User: The target is "Phage tail assembly chaperone protein, E, or 41 or 14", from Bacillales.

Target sequence: MTFTPKKKEFKSTAGNEYTFQTVPNSKQAEIVDIGTGLQGKVLNSKMMPQILEHVVVVPNGLKMDDFETWEELEEVTTAAFTFLRTGQ

Starting minibinder: SKEKRIKAYMEPFNAYLQALKDMLKDIEKEPPKNPKAALLNAKLYFADAMNIVDFIVARGGEKEVKDTLKELEKTYKKVAKILEKLVANQ

All structures and binding effects discussed here are computed, not measured.

The first step is A8R, in the binder's first helix, where Ala8 only grazes the target's Thr13 and Glu75. What happens?

Reply: It gives a predicted loss, so the start remains the parent sequence. Arg8 forms a salt bridge with the target's Glu75 and a hydrogen bond to its Lys11 backbone, but binder Tyr16 loses its packing against target Arg85. The new polar contacts may not repay that cost.

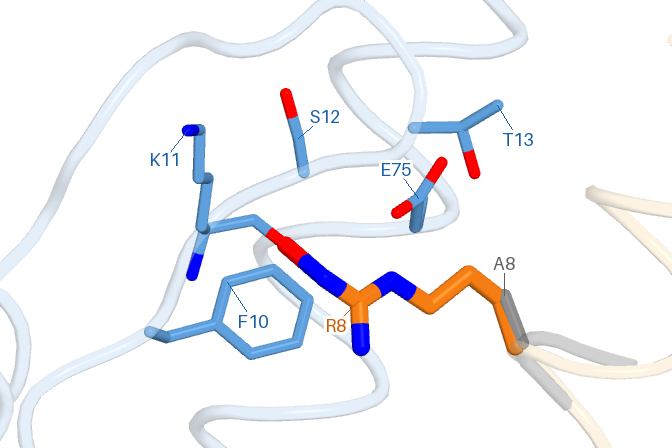
A8R near target Lys11, Thr13 and Glu75, with the old side chain gray, the new one orange and target residues blue. Here and below, any dashes link polar atoms that lie close in one sampled model; only those that persist from model to model count as bonds in the text.

User: Next come Y9N, A15L and D48A. Tyr9 hydrogen-bonds to target Glu74 and Glu75 and rests against Thr78, Ala15 skims target Thr82, Thr86 and Gln88, and Asp48, in the second helix, pairs with target Arg85.

Reply: Together they bring a predicted loss. Leu15 settles against target Thr82 and Gln88, but Asn9 hardly reaches the target and Ala48 cannot form the salt bridge. Either missing interaction could be responsible.

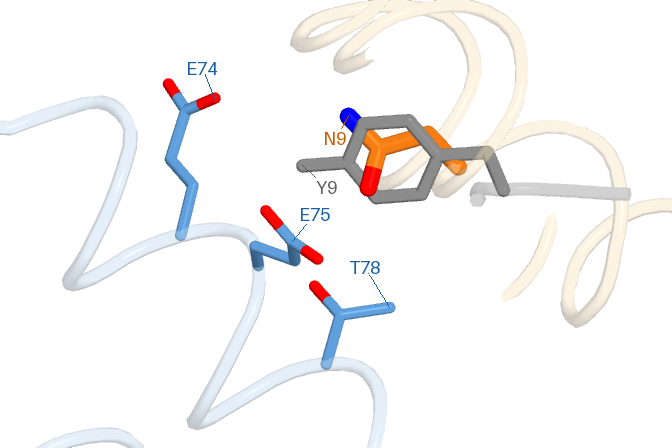
Y9N beside target Glu74, Glu75 and Thr78.

User: What about R5N, Y16E and L44M? Arg5 engages target Glu71 and Glu75, Tyr16 lies across target Thr82, Arg85 and Thr86, and Leu44 meets that same arginine.

Reply: The predicted loss is large. Met44 keeps its contact, but Asn5 gives up the salt bridge and backbone hydrogen bond, and Glu16 holds only the threonines. Removing a positive charge beside the target's glutamates plausibly contributes, though this step cannot separate the mutations.

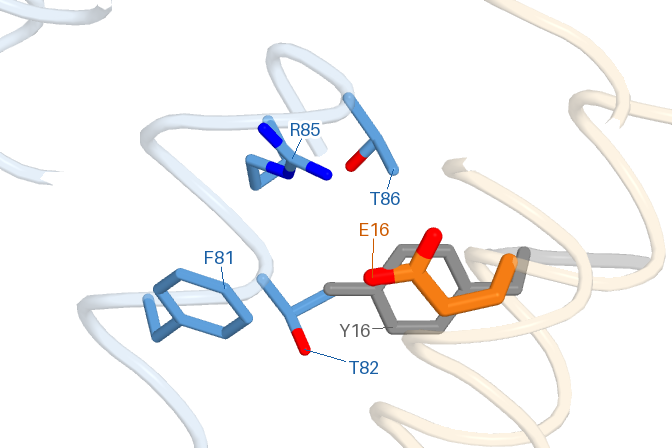
Y16E among target Thr82, Arg85 and Thr86.

User: Y9K alone replaces the tyrosine lying against target Glu74, Glu75 and Thr78. How does it fare?

Reply: A large loss is predicted, and the binder has no reliable placement from which to read contacts. Although lysine complements the glutamates in charge, the site probably needs tyrosine's ring and hydroxyl.

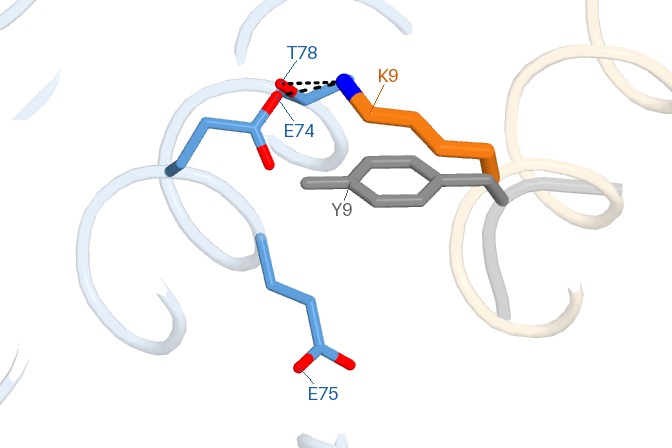
Y9K with target Glu74, Glu75 and Thr78.

User: Now take E11R, A19P and F55T. Glu11 has no lasting target contact, Ala19 brushes target Thr86 and Gln88, and Phe55, in the second helix, leans on target Glu74.

Reply: This is also a large predicted loss, with the complex too uncertain to interpret. Proline lacks the backbone hydrogen-bond donor a helix needs, so Pro19 is a suspect, but the other mutations may share the blame.

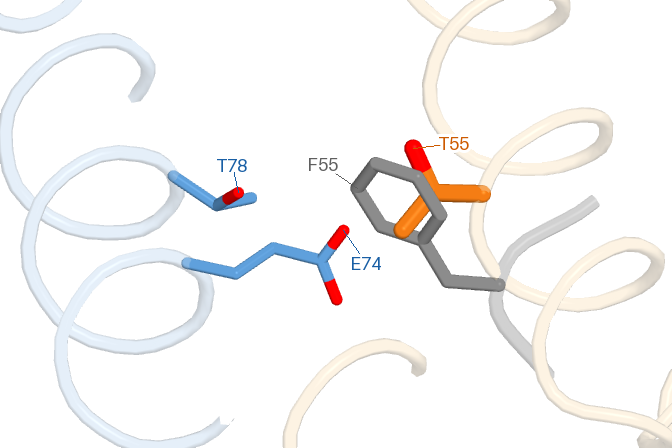
F55T near target Glu74 and Thr78.

User: And R5K? In the first helix, Arg5 hydrogen-bonds to the backbone of target Glu71 and forms a salt bridge with target Glu75.

Reply: That yields a predicted gain and becomes the parent sequence. Lys5 keeps the backbone bond and pairs with both glutamates. Its compact charged tip may fit between them better.

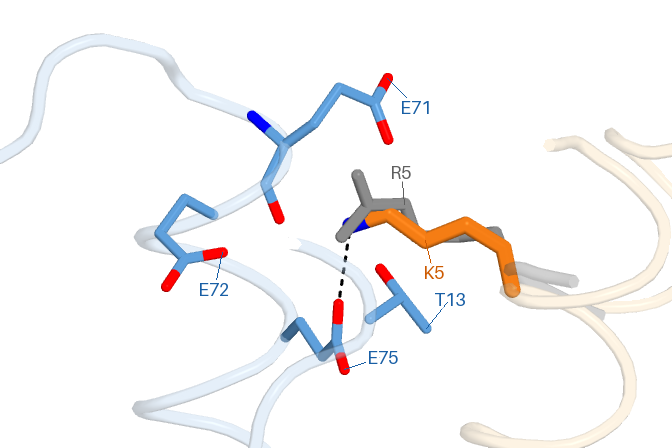
R5K beside target Glu71, Glu72 and Glu75.

User: What does F55M do, replacing the ring that rests on target Glu74?

Reply: The prediction is essentially unchanged, so Phe55 stays. Met55 lies against the same glutamate, suggesting that a flexible nonpolar chain can stand in for the ring.

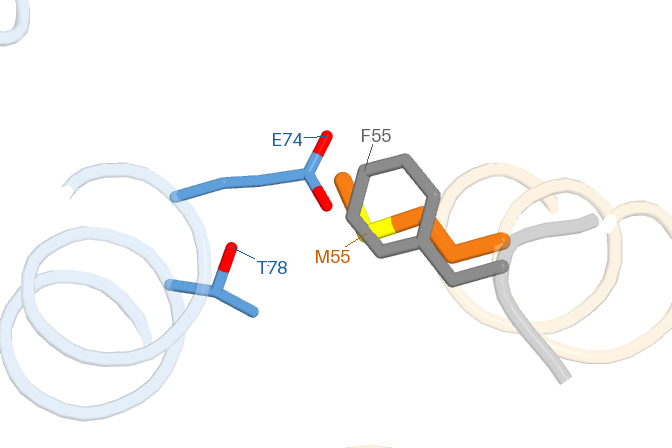
F55M with target Glu74 and Thr78.

User: How about E11I? In this parent sequence, Glu11 on the first helix just reaches target Lys8.

Reply: It comes out neutral and is not kept. Ile11 finds no stable partner, and binder Ala15 slips off target Gln88. Position 11 seems peripheral to the interface.

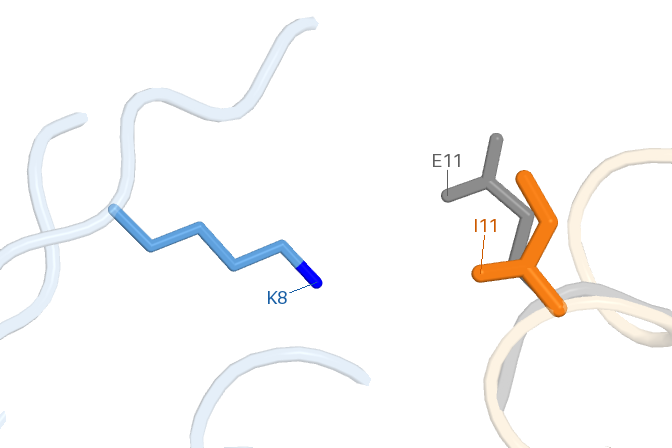
E11I near target Lys8.

User: F55R puts a positive charge where phenylalanine meets target Glu74. What follows?

Reply: A predicted loss follows, even though Arg55 forms a salt bridge with target Glu74 and a hydrogen bond to target Thr78. The contacts do not explain it. Stripping water from the charge, or crowding it near binder Arg59, may be costly.

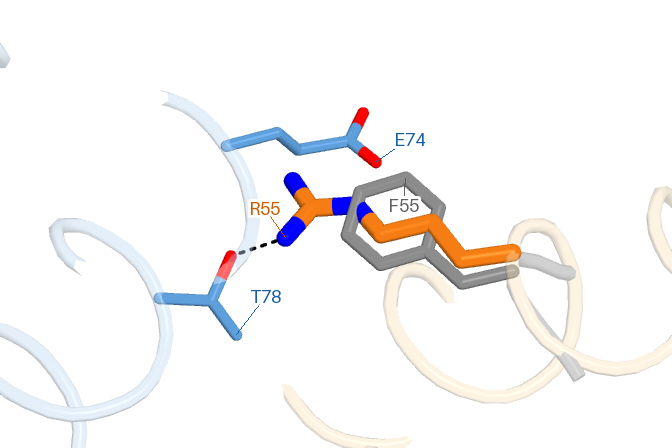
F55R beside target Glu74 and Thr78.

User: Y9K returns, now alongside binder Lys5. Tyr9 still bonds to target Glu74 and the Glu75 backbone, and covers Thr78.

Reply: Again the predicted loss is large, with no dependable model of the complex. Lysine at position 5 apparently does not relieve the need for the tyrosine.

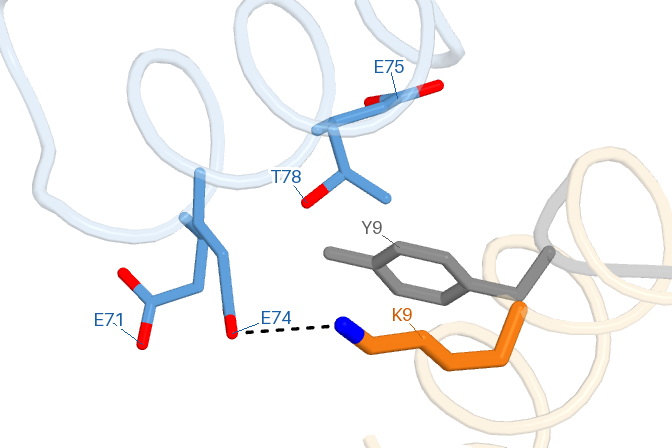
Y9K among target Glu71, Glu74, Glu75 and Thr78.

User: What of Y9H, Q18T and D48K? They change that same tyrosine, the first helix's Gln18, which has no regular target partner, and the aspartate paired with target Arg85.

Reply: They produce a large predicted loss and leave the binder's position unresolved. Histidine may fall short of tyrosine's reach, and Lys48 may repel target Arg85, but neither effect is isolated.

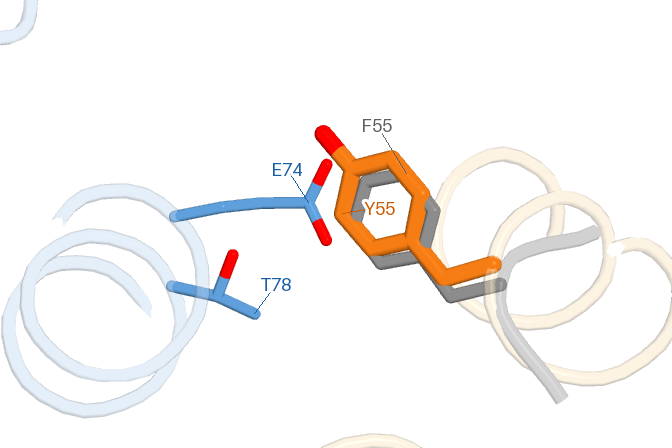
F55Y with target Glu74 and Thr78.

User: Before leaving that step, there is the one that precedes it, F55Y, made on the same parent sequence. It adds a hydroxyl to the ring resting on target Glu74.

Reply: No real change is predicted, and Tyr55 keeps the same packing, so the hydroxyl seems to add little. Neither F55Y nor the combination containing Y9H is carried forward.

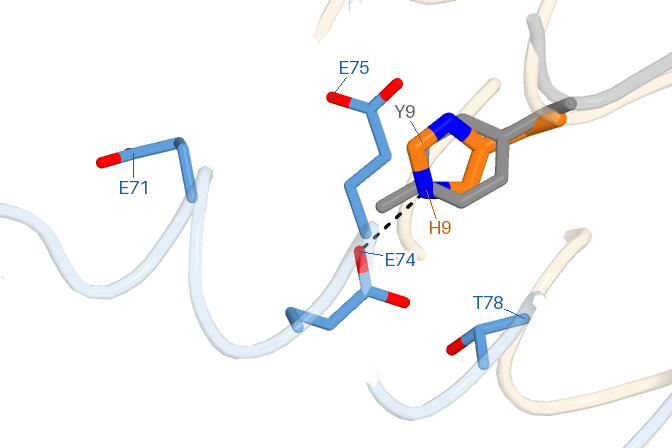
Y9H near target Glu74, Glu75 and Thr78.

User: Next are A15G, Q18A and F55I. Ala15 sits against target Gln88, Gln18 makes no consistent contact, and Phe55 covers target Glu74.

Reply: The result is a large predicted loss. Ile55 still meets target Glu74, but Gly15 and Ala18 make only glancing contact, and binder Lys5 loses its bonds to target Glu71. Glycine and branched isoleucine might unsettle the helices, though no single cause can be assigned.

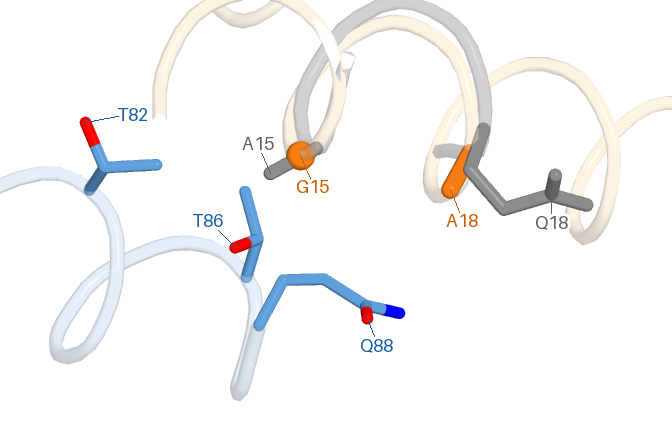
A15G and Q18A near target Thr82, Thr86 and Gln88.

User: What does K5A do to the design, given that Lys5 pairs with target Glu71 and Glu75?

Reply: It causes a predicted loss. Ala5 only skims target Thr13 and Glu75, and binder Arg59 also loses a salt bridge to target Glu71. This supports a role for a long, positive side chain at position 5.

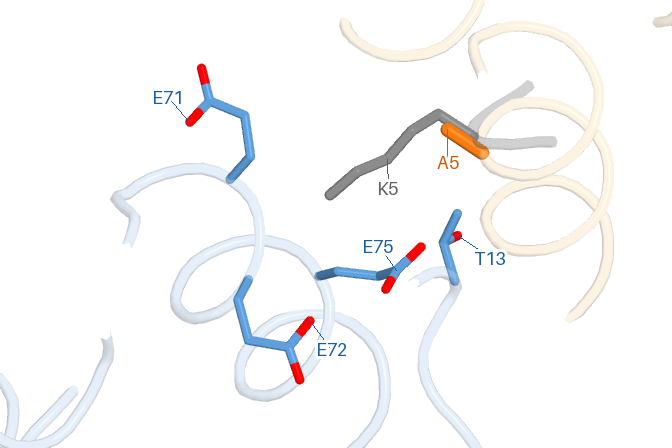
K5A beside target Thr13, Glu71 and Glu75.

User: D48E lengthens the second-helix acid that pairs with target Arg85. How does that compare?

Reply: A gain is predicted, and the mutation joins the parent sequence. Glu48 keeps the salt bridge and reaches target Phe81, while binder Tyr45 and Phe55 add packing against target Arg85 and Thr78, respectively. The extra methylene probably allows a snugger fit.

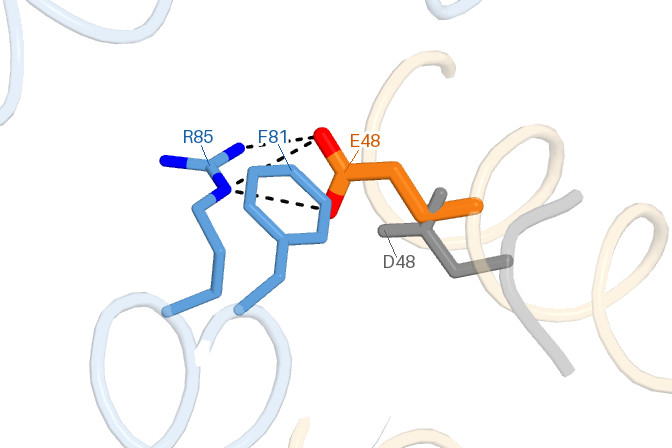
D48E with target Phe81 and Arg85.

User: And Y16I, where the first helix's Tyr16 spans target Thr82, Arg85 and Thr86?

Reply: The prediction holds level, so Tyr16 remains. Ile16 retains only target Thr82, but binder Asn41 and Glu48 make new contacts with target Arg85, which may compensate.

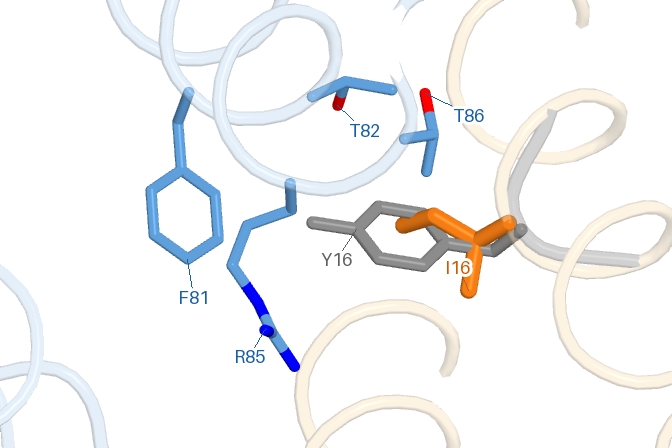
Y16I among target Thr82, Arg85 and Thr86.

User: Consider A8V, P12L and K36E. In the first helix, Ala8 grazes target Thr13 and Glu75, and Pro12 touches target Thr82. Lys36, in the second, has no settled contact.

Reply: This is a predicted gain, and all three enter the parent sequence. Val8 nestles against target Phe10 and Glu75, Leu12 spreads over target Thr78, Ala79 and Thr82, and Glu36 stays uninvolved. Fuller nonpolar packing and removing a helical proline are likely reasons, although the credit cannot be divided.

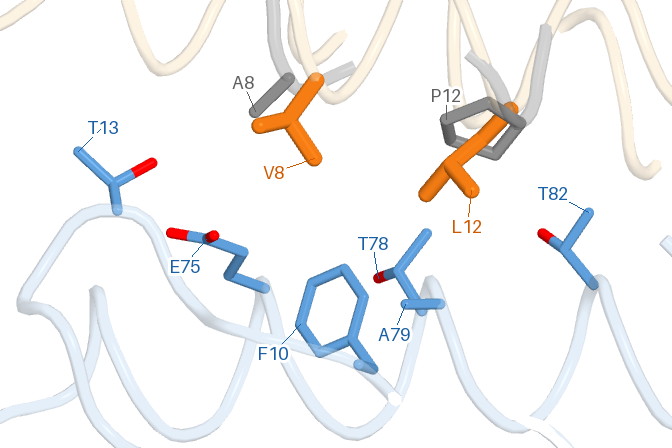
P12L and A8V near target Phe10, Glu75, Thr78, Ala79 and Thr82.

User: Y16W puts a larger ring where tyrosine meets target Thr82, Arg85 and Thr86. What is the effect?

Reply: It makes little predicted difference and is not adopted. Trp16 adds packing with target Phe81 and a hydrogen bond to target Thr82, but binder Lys5, Ala47 and Glu48 each shed some packing, perhaps cancelling the benefit.

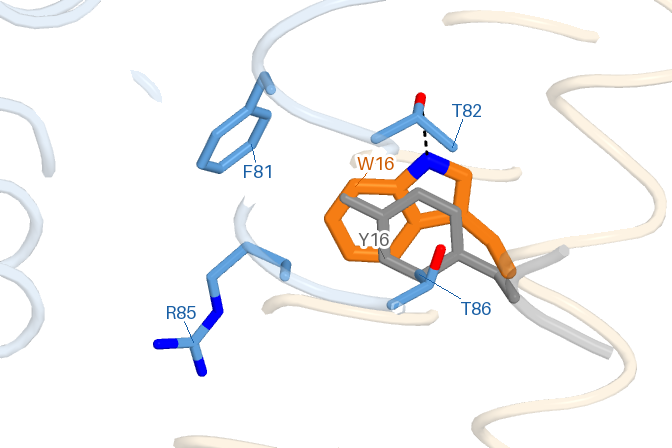
Y16W with target Phe81, Thr82, Arg85 and Thr86.

User: Which design is best overall?

Reply: The one carrying R5K, A8V, P12L, K36E and D48E, a large predicted gain over the start with a confidently modelled interface.

Its sequence is: SKEKKIKVYMELFNAYLQALKDMLKDIEKEPPKNPEAALLNAKLYFAEAMNIVDFIVARGGEKEVKDTLKELEKTYKKVAKILEKLVANQ

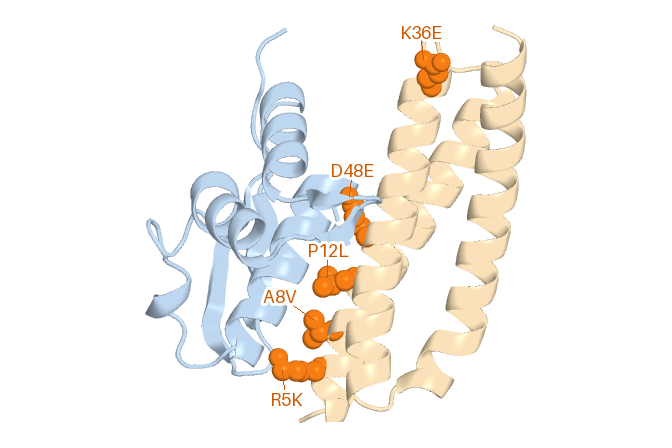
The final complex, with the target pale blue, the binder pale orange and side chains that differ from the start as orange spheres.

User: What does this target want from a binder?

Reply: The predictions favor matched charges around a well-packed center. Binder Lys5 and Arg59 serve the target's acidic patch of Glu71, Glu74 and Glu75, while an acid at position 48, preferably glutamate, pairs with target Arg85. Binder Tyr9 supplies both packing and hydrogen bonds, and nonpolar Val8 and Leu12, favored as part of a combination, fill in against target Phe10, Thr78, Ala79 and Thr82. Position 16 accepts tyrosine, isoleucine or tryptophan, and position 55 accepts phenylalanine, methionine or tyrosine.

The predictions disfavor removing the charge at position 5, and placing lysine at 9 or arginine at 55 despite the nearby glutamates. Less certainly, since they appear only in combinations, they argue against losing the acid at 48 or adding proline or glycine to the first helix.